Nanobody substitutions against an Activator of Hsp90 ATPase 1 family protein

A loop tyrosine marked the binding site on the target, an Activator of Hsp90 ATPase 1 family protein, alongside strands rich in arginines and acidic residues. All structures here were computed, and every effect on binding is a prediction drawn from them, not a measurement.

Target sequence: MSWSLERDDGTVTEWERSDGYATVRLRERADGGFVVRLDVMEQAVDESAYERERFDDGEAAAERAAAWRDAHDLDE

Starting nanobody: EVQLVESGGGLVQPGGSLTLSCAASGFISSIIITAWYRQAPGKKRELVAGINRRDIPRYADSVKGRFTISRDNAKNSVYLQMNSLRAEDTAVYYCAALVRSPYTDGPPYVYWGQGTLVTVSS

The two are predicted to dock like this:
């Protein structure tokens, strides 16, 4: 697994890819909803990729976070 | 907001060396990548080197083995050691920082320094 858990404080769970150039973050909002966020900085700071998706269901959010880690995993 | 100030540019002979510095201030805890770019007259700005929070560097092929990027967290500074300089390295060098807020879900931002001129000439 090329990702490590870098933050888990009850509200925010964050994984960082082993090269340090991608992160996935799952955050519980104050209203009880969830946001999953992807940041990929593969080449240049001005060409980085950023995606965000909101969920009402925590399990669905966790599934998306796992899917994005899989999709953006390193080839090694 | 993040402010970046470059220094260390100047005139140098081919084969010489320079060290560029990029001092960061402001909301620096949110910087996730610091990078050096360069732009020669009439050319596109290009990535030279970058460094992330884990101190893992990335380099353009044209500078590998000649340039080294490093970070000093105590001084909130990133350095570019440029060795074996060539005429084609002549450019304005820019420091850039990719910033992500830990408290918002908004897109990351890129902040740029003012640039420092490096001239490699006989």
């Amino acid at each position: 697994m090329s990702w490590s858990l870098e933050r888990d404080d009850g509200t925010v769970t964050e994984w960082e890819r082993s090269d340090g150039y991608a992160t996935v973050r799952l955050r519980e909002r104050a209203d009880g909803g969830f946001v999953v966020r992807l940041d990929v900085m593969e080449q240049a700071v001005d060409e980085s990729a950023y995606e965000r998706e909101r969920f009402d269901d925590g399990e669905a959010a966790a599934e998306r976070a796992a899917a994005w880690r899989d999709a953006h995993d390193l080839d090694e | 907001e993040v402010q970046l100030v470059e220094s260390g540019g100047g005139l140098v002979q081919p084969g010489g060396s320079l060290t560029l510095s990029c001092a960061a201030s402001g909301f620096i805890s949110s910087i996730i990548i610091t990078a050096w770019y360069r732009q020669a007259p009439g050319k596109k700005r290009e990535l030279v080197a970058g460094i992330n929070r884990r101190d893992i560097p990335r380099y353009a092929d044209s500078v590998k083995g000649r340039f080294t990027i490093s970070r000093d967290n105590a001084k909130n500074s990133v350095y570019l050691q440029m060795n074996s300089l060539r005429a084609e390295d002549t450019a304005v060098y820019y420091c850039a920082a990719l910033v992500r807020s830990p408290y918002t879900d908004g897109p990351p931002y890129v902040y740029w320094g003012q640039g420092t001129l490096v001239t490699v000439s006989s």

Numbering ran sequentially along each chain, not by an antibody scheme. Initially, the binder's CDR1 residues Ile32 and Ile33 rested against target Met41. In CDR2, Asn52, Ile56 and Arg58 surrounded target Tyr21, and Arg54 paired with target Glu6 and Glu16. CDR3 lay across the strands bearing target Arg25, Arg27, Arg37 and Arg52.

Variant 1 combined Asn52→Trp, Arg54→Tyr and Pro57→Val in CDR2 with Gly106→Trp in CDR3, and was expected to be a much weaker binder than the start. It could not be placed reliably, so its contacts were unknown. Tyrosine lacks the charge for the salt bridges to target Glu6 and Glu16, and the tryptophans may have been too bulky.

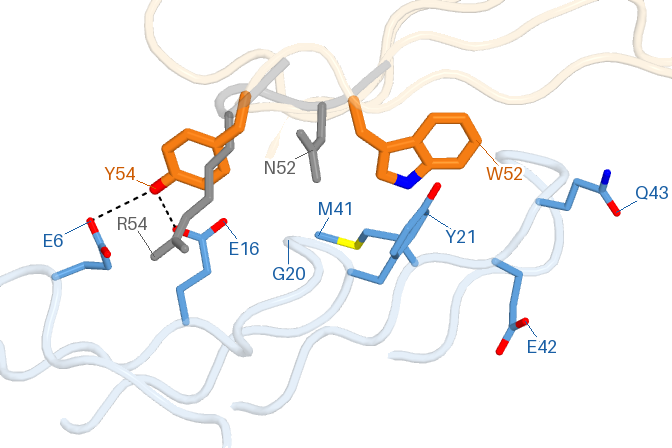
Asn52→Trp and Arg54→Tyr, with old side chains in gray, new ones in orange, and target residues including Glu6, Glu16 and Tyr21 in blue. In every panel, a dashed line is a polar contact in that particular model; some don't hold up in repeat predictions, and the text doesn't count them.

Variant 2 altered CDR3 with Leu98→Arg, Tyr103→Phe, Asp105→Ser and Gly106→Ser. Predicted affinity fell, and the start remained the running best. No dependable binding geometry emerged. Plausibly, serine could not replace the salt bridge from Asp105 to target Arg27, and arginine was ill suited to the hydrophobic target residues Met41 and Val45.

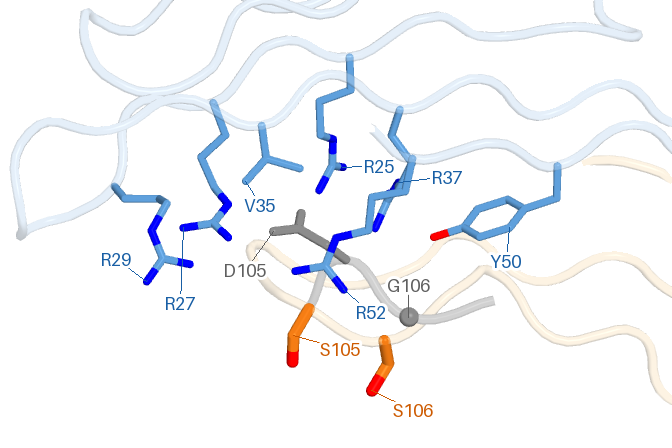
Asp105→Ser and Gly106→Ser, with target Arg27, Val35, Arg37 and Arg52.

Variant 3 carried Gly50→Asp in CDR2 and Leu98→Tyr, Ser101→Asp and Gly106→Asp in CDR3. The set was predicted to be advantageous and became the running best. Asp50 hydrogen-bonded to target Tyr21, which glycine had only grazed, and Asp106 traded a backbone bond to target Arg37 for a salt bridge with target Arg52. Tyr98 and Asp101 found no consistent partner, and binder Tyr37 left target Ala44 and Val45. The polar gains apparently outweighed the lost packing.

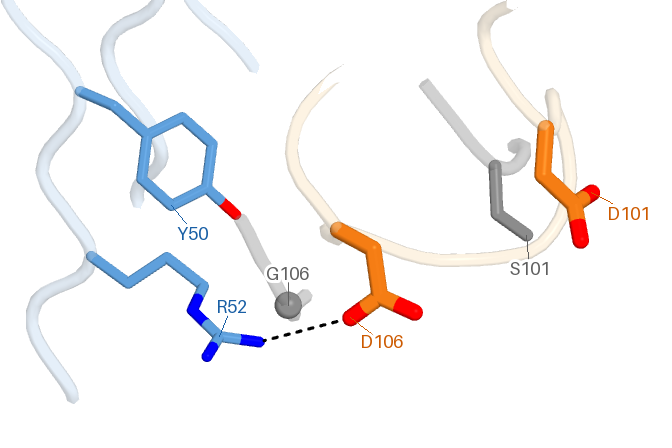
Gly106→Asp and Ser101→Asp, with target Tyr50 and Arg52.

Variant 4 added Asn52→Ser, Arg100→Lys and Thr104→Ser. Predicted affinity rose, and all three were carried forward. In CDR3, Lys100 kept arginine's salt bridge to target Asp39 while gaining one to target Glu14 and a hydrogen bond to target Thr23. Its nearby like charge was now target Arg25 instead of Arg37. Lysine's compact charged tip may fit better among these residues. Ser52 kept the bond to the target backbone at Asp19 but not Gly20, and Ser104 retained the backbone bond to target Arg25.

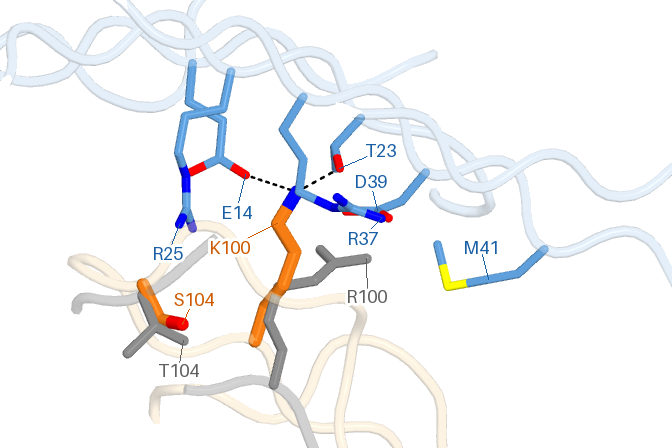
Arg100→Lys and Thr104→Ser, with target Glu14, Thr23, Arg25 and Asp39.

Variant 5, Ile51→Leu with Ser104→Asp, was a poorer predicted binder and was dropped. Either residue at binder position 51 only brushed target Tyr21. Asp104 added a backbone bond to target Arg37 but formed no salt bridge. The cost may have lain elsewhere in CDR3, where Tyr103, Pro107 and Pro108 lost contacts with target Arg7, Arg37 and Asp39, respectively.

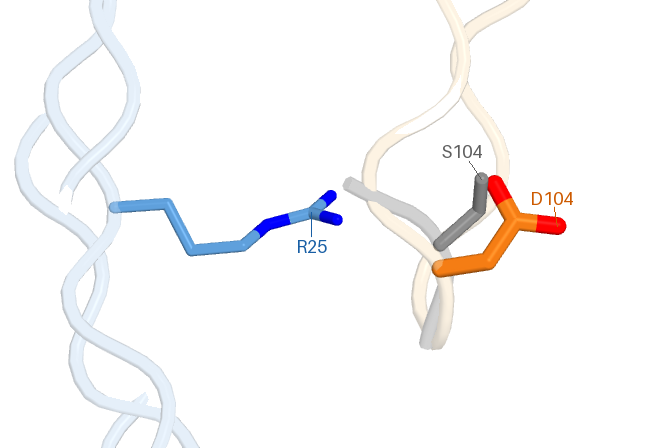
Ser104→Asp, with target Arg25.

Variant 6 paired Arg54→Lys with Val110→Ile. It was predicted to stabilize the complex and replaced variant 4 as the running best. Lys54 gave up a hydrogen bond to target Ser4 but formed salt bridges with both target Glu6 and Glu16, whereas arginine had by then paired only with Glu16. Position 110 in CDR3 had no lasting contact before or after, making lysine the likelier contributor, though it was not tested alone.

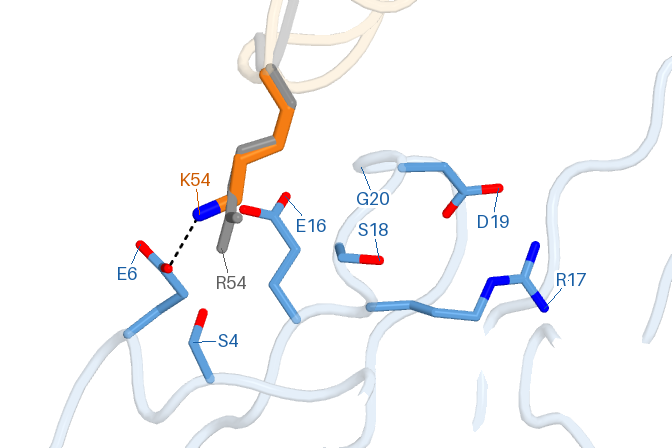
Arg54→Lys, with target Ser4, Glu6 and Glu16.

Variant 7 introduced Ile28→Thr in CDR1 and Tyr103→Asp in CDR3. It was expected to be a stronger binder and became the running best. Position 28 stayed out of the interface. Asp103 lost tyrosine's contacts with target Asp9 and Val12 and its bond to target Arg7. However, the binder backbone gained hydrogen bonds from Pro102 to target Arg7 and Arg27, and from Ser104 to target Arg27. A small acidic residue may have let the loop settle against these arginines.

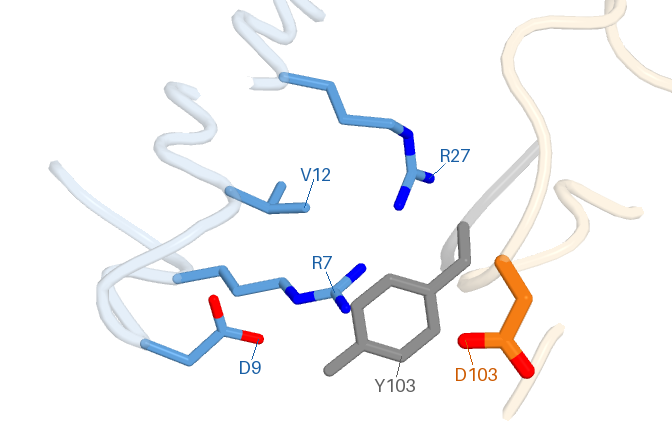
Tyr103→Asp, with target Arg7, Asp9, Val12 and Arg27.

With Arg58→Glu, Asp103→Tyr and Asp106→Glu in variant 8, predicted affinity fell sharply. Charge reversal at binder position 58 removed the salt bridge to target Glu42 and the bond to the backbone of target Met41, leaving two acids together. Tyr103 regained target Asp9 and Val12, but the backbone bonds acquired in variant 7 disappeared. A backbone bond from Glu106 to target Arg37 evidently did not compensate.

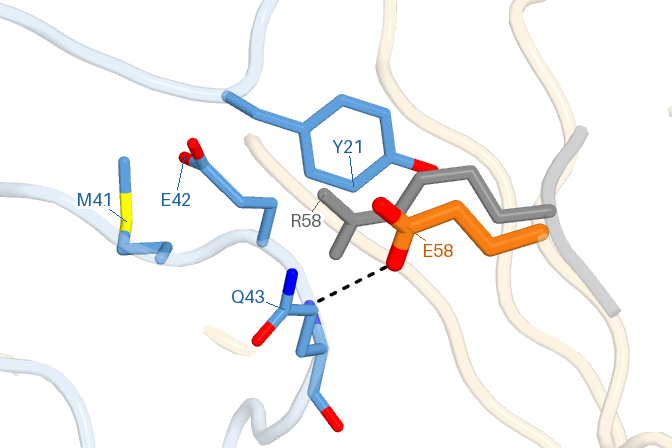
Arg58→Glu, with target Tyr21, Met41, Glu42 and Gln43.

Variant 9 comprised Asp50→Tyr, Arg58→Asp, Asp101→Trp and Asp105→Val, a set predicted to be severely damaging. Tyr50 reached the backbone of target Glu42 but no longer hydrogen-bonded to target Tyr21, and Asp58 disengaged. Trp101 lost the backbone bond to target Arg25, and Val105 the salt bridge to target Arg27. Both loops thus shed polar contacts, and no single substitution could be blamed.

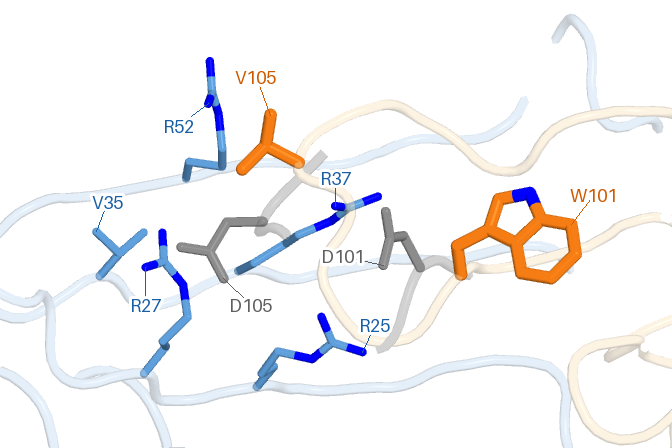
Asp105→Val and Asp101→Trp, with target Arg25, Arg27 and Arg37.

Variant 10, Ser52→Asn with Arg58→Lys, was a far poorer predicted binder than the running best. Lys58 still lay against target Tyr21 but lost target Met41, Glu42 and Gln43, suggesting that charge alone could not replace arginine's broad guanidinium group. Asn52 gained a bond to target Gly20 but lost its backbone bond to target Tyr21, as did binder Asp50.

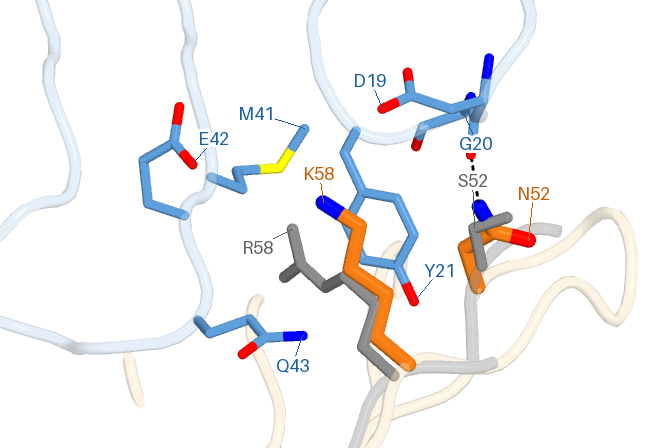
Arg58→Lys and Ser52→Asn, with target Gly20, Tyr21 and Glu42.

Variant 11 made the substitutions Asp50→Ile and Asp103→Tyr and was predicted to destabilize the complex. Ile50 preserved the packing and backbone bond with target Tyr21, but its nonpolar side chain could not hydrogen-bond. Tyr103 again reached target Asp9. Binder Tyr37 regained target Val45 while binder Arg58 lost its polar links to target Met41 and Glu42, perhaps an unfavorable exchange.

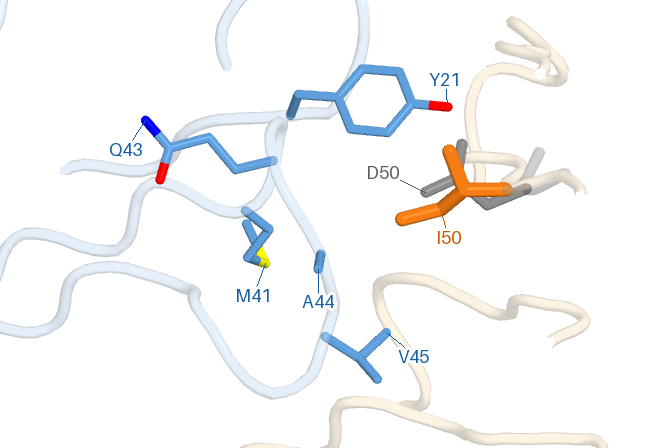
Asp50→Ile, with target Tyr21, Met41 and Val45.

Variant 12 combined Asp50→Tyr and Ser52→Gly and was expected to be a much weaker binder. Tyr50 again swapped hydrogen bonding with target Tyr21 for the backbone of target Glu42. Gly52 kept its backbone bond to target Tyr21 but had no hydroxyl for target Asp19. Binder Ile56 also came away from target Tyr21, suggesting a looser fit around that ring.

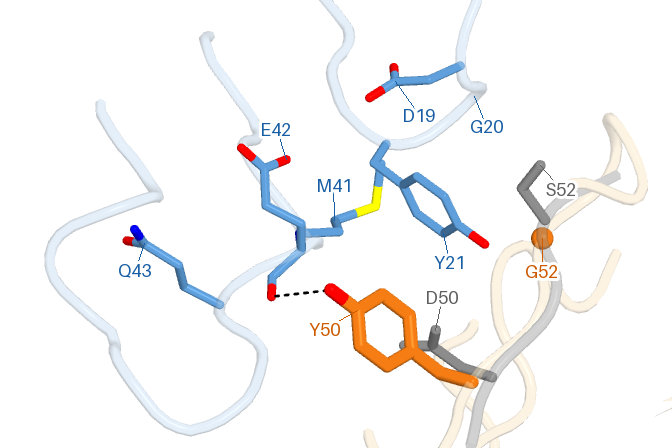
Asp50→Tyr and Ser52→Gly, with target Asp19, Tyr21 and Glu42.

Variant 13 brought together Ser52→Asn, Arg58→Lys and Lys100→Arg, and predicted affinity fell steeply. Asn52 again lacked the backbone bond to target Tyr21. Lys58 held the salt bridge to target Glu42 this time, but lost target Met41 and approached the like charge of target Arg17. Arg100 kept target Asp39 while giving up target Glu14 and Thr23, undoing contacts gained in variant 4.

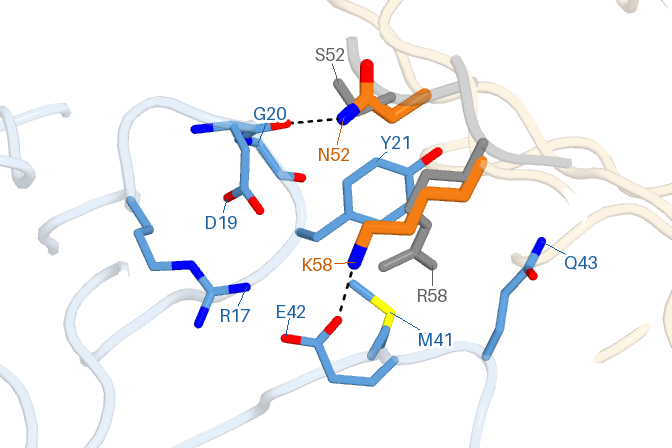
Arg58→Lys and Ser52→Asn, with target Arg17, Tyr21 and Glu42.

In variant 14, Ser52→Gly and Asp101→Ser were predicted to destabilize the complex greatly. Ser101 maintained the backbone bond to target Arg25, whereas Gly52 only skimmed target Gly20 and Tyr21. Salt bridges from binder Lys54 to target Glu16 and binder Arg58 to target Glu42 also vanished. Glycine may have loosened CDR2, although removing an acid near target Arg25 could have contributed.

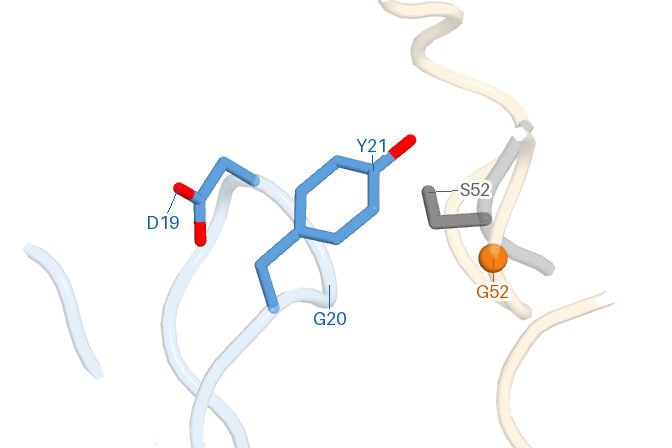
Ser52→Gly, with target Asp19, Gly20 and Tyr21.

Variant 15, Arg58→Lys with Lys100→Arg, was a poorer predicted binder than the running best. Lys58 paired with target Asp19 and Glu42 but lost target Met41 and Gln43, and Arg100 again missed target Glu14 and Thr23. Variant 13 differed only by Ser52→Asn and had fared worse still, which supported serine over asparagine in this background.

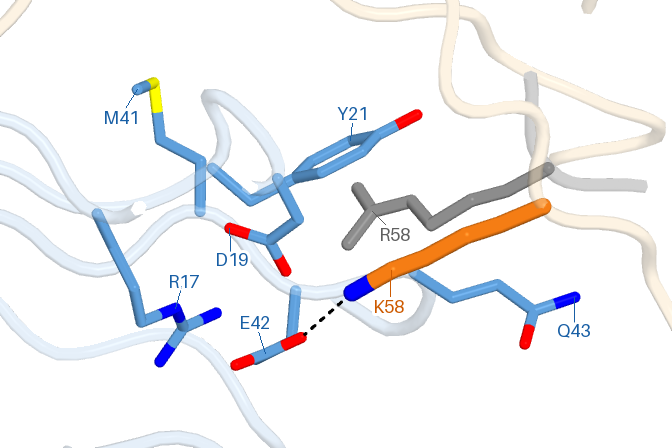
Arg58→Lys, with target Arg17, Asp19, Tyr21 and Glu42.

Variant 16 carried Ile51→Leu, Ser52→Tyr, Tyr59→Val and Pro102→Leu, together predicted to be highly damaging. Its position on the target was too uncertain to assign contacts. Previously, Tyr59 had bonded through its backbone to target Gln43, and Pro102 to target Arg7 and Arg27. A ring at position 52 may have crowded the target loop, and losing proline may have relaxed CDR3.

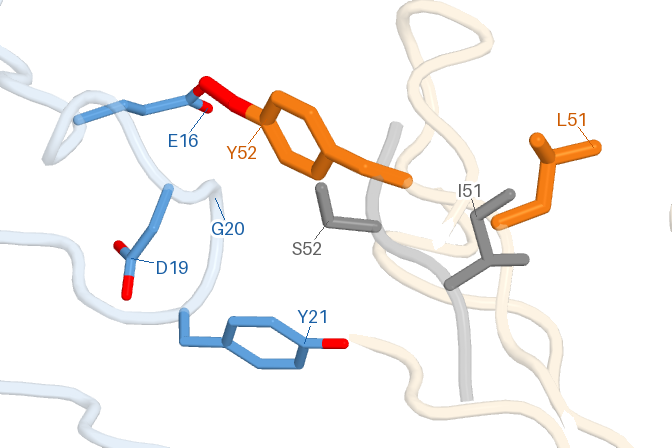
Ser52→Tyr and Ile51→Leu, with target Asp19, Gly20 and Tyr21.

Variant 17 joined the reversions Asp50→Gly, Ser52→Asn and Lys54→Arg to Arg58→Lys, and was expected to be a far weaker binder. Gly50 kept only a backbone bond to target Tyr21, while Asn52 and Lys58 leaned on that residue without bonding to it. Arg54 preserved the salt bridges but no longer lay against target Asp19 and Gly20, implying that close fit mattered alongside charge.

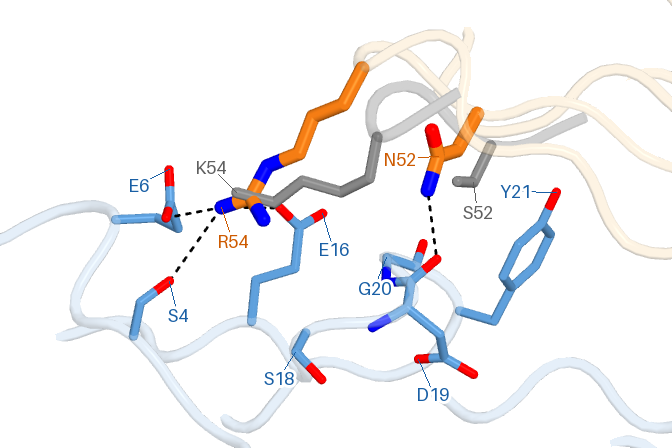
Lys54→Arg and Ser52→Asn, with target Glu6, Glu16, Asp19 and Tyr21.

With Ile33→Val and Ser52→Met in variant 18, predicted affinity fell far below that of the running best. No trustworthy arrangement of the complex was obtained. Valine may have fallen short of target Tyr21 and Met41, which isoleucine had reached, and methionine offered bulk in place of the hydroxyl bonded to the backbone of target Asp19.

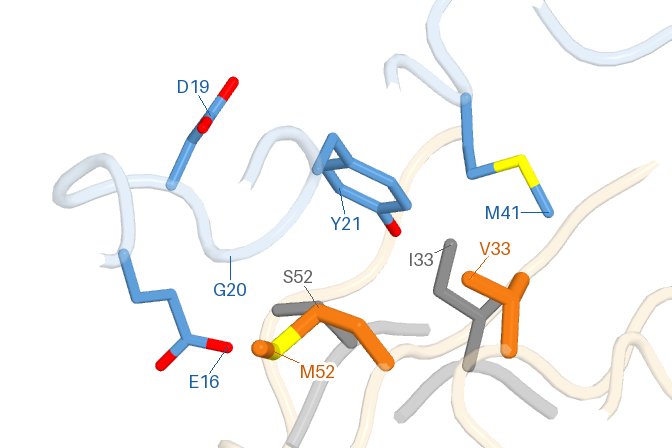
Ser52→Met and Ile33→Val, with target Asp19, Tyr21 and Met41.

The best design overall was variant 7, a far better predicted binder than the start, with a confidently modelled interface. It carried Ile28→Thr, Gly50→Asp, Asn52→Ser, Arg54→Lys, Leu98→Tyr, Arg100→Lys, Ser101→Asp, Tyr103→Asp, Thr104→Ser, Gly106→Asp and Val110→Ile.

Final sequence: EVQLVESGGGLVQPGGSLTLSCAASGFTSSIIITAWYRQAPGKKRELVADISRKDIPRYADSVKGRFTISRDNAKNSVYLQMNSLRAEDTAVYYCAAYVKDPDSDDPPYIYWGQGTLVTVSS

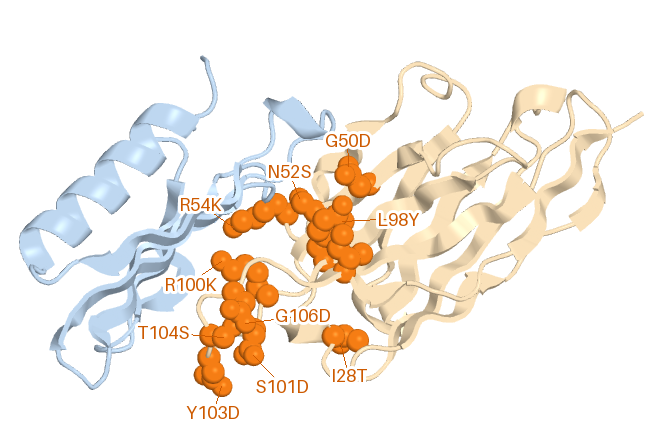
The final complex, with the target in pale blue, the binder in pale orange and side chains that differ from the start as orange spheres.

The predictions favored a binder that enclosed target Tyr21 and its neighbors: hydrophobic residues at binder positions 32, 33 and 56, a hydrogen-bonding aspartate at 50, a small serine at 52, and arginine at 58 to span target Tyr21 and Met41 through Gln43. They favored lysines at 54 and 100, facing the target pairs Glu6 and Glu16, and Glu14 and Asp39. Over the target's arginines, they favored an acidic CDR3, with Asp105 paired to target Arg27 and the backbone of Asp101, Pro102 and Ser104 available for hydrogen bonds.

The predictions disfavored designs with glycine, asparagine or bulky residues at 52, lysine or an acid at 58, replacements for Asp50 or Asp105, or a return to tyrosine at 103. Extra negative charge was not always rewarded, as the variant with Asp104 showed. Because substitutions always came in groups, these preferences were best supported where they recurred, at binder positions 50, 52 and 58.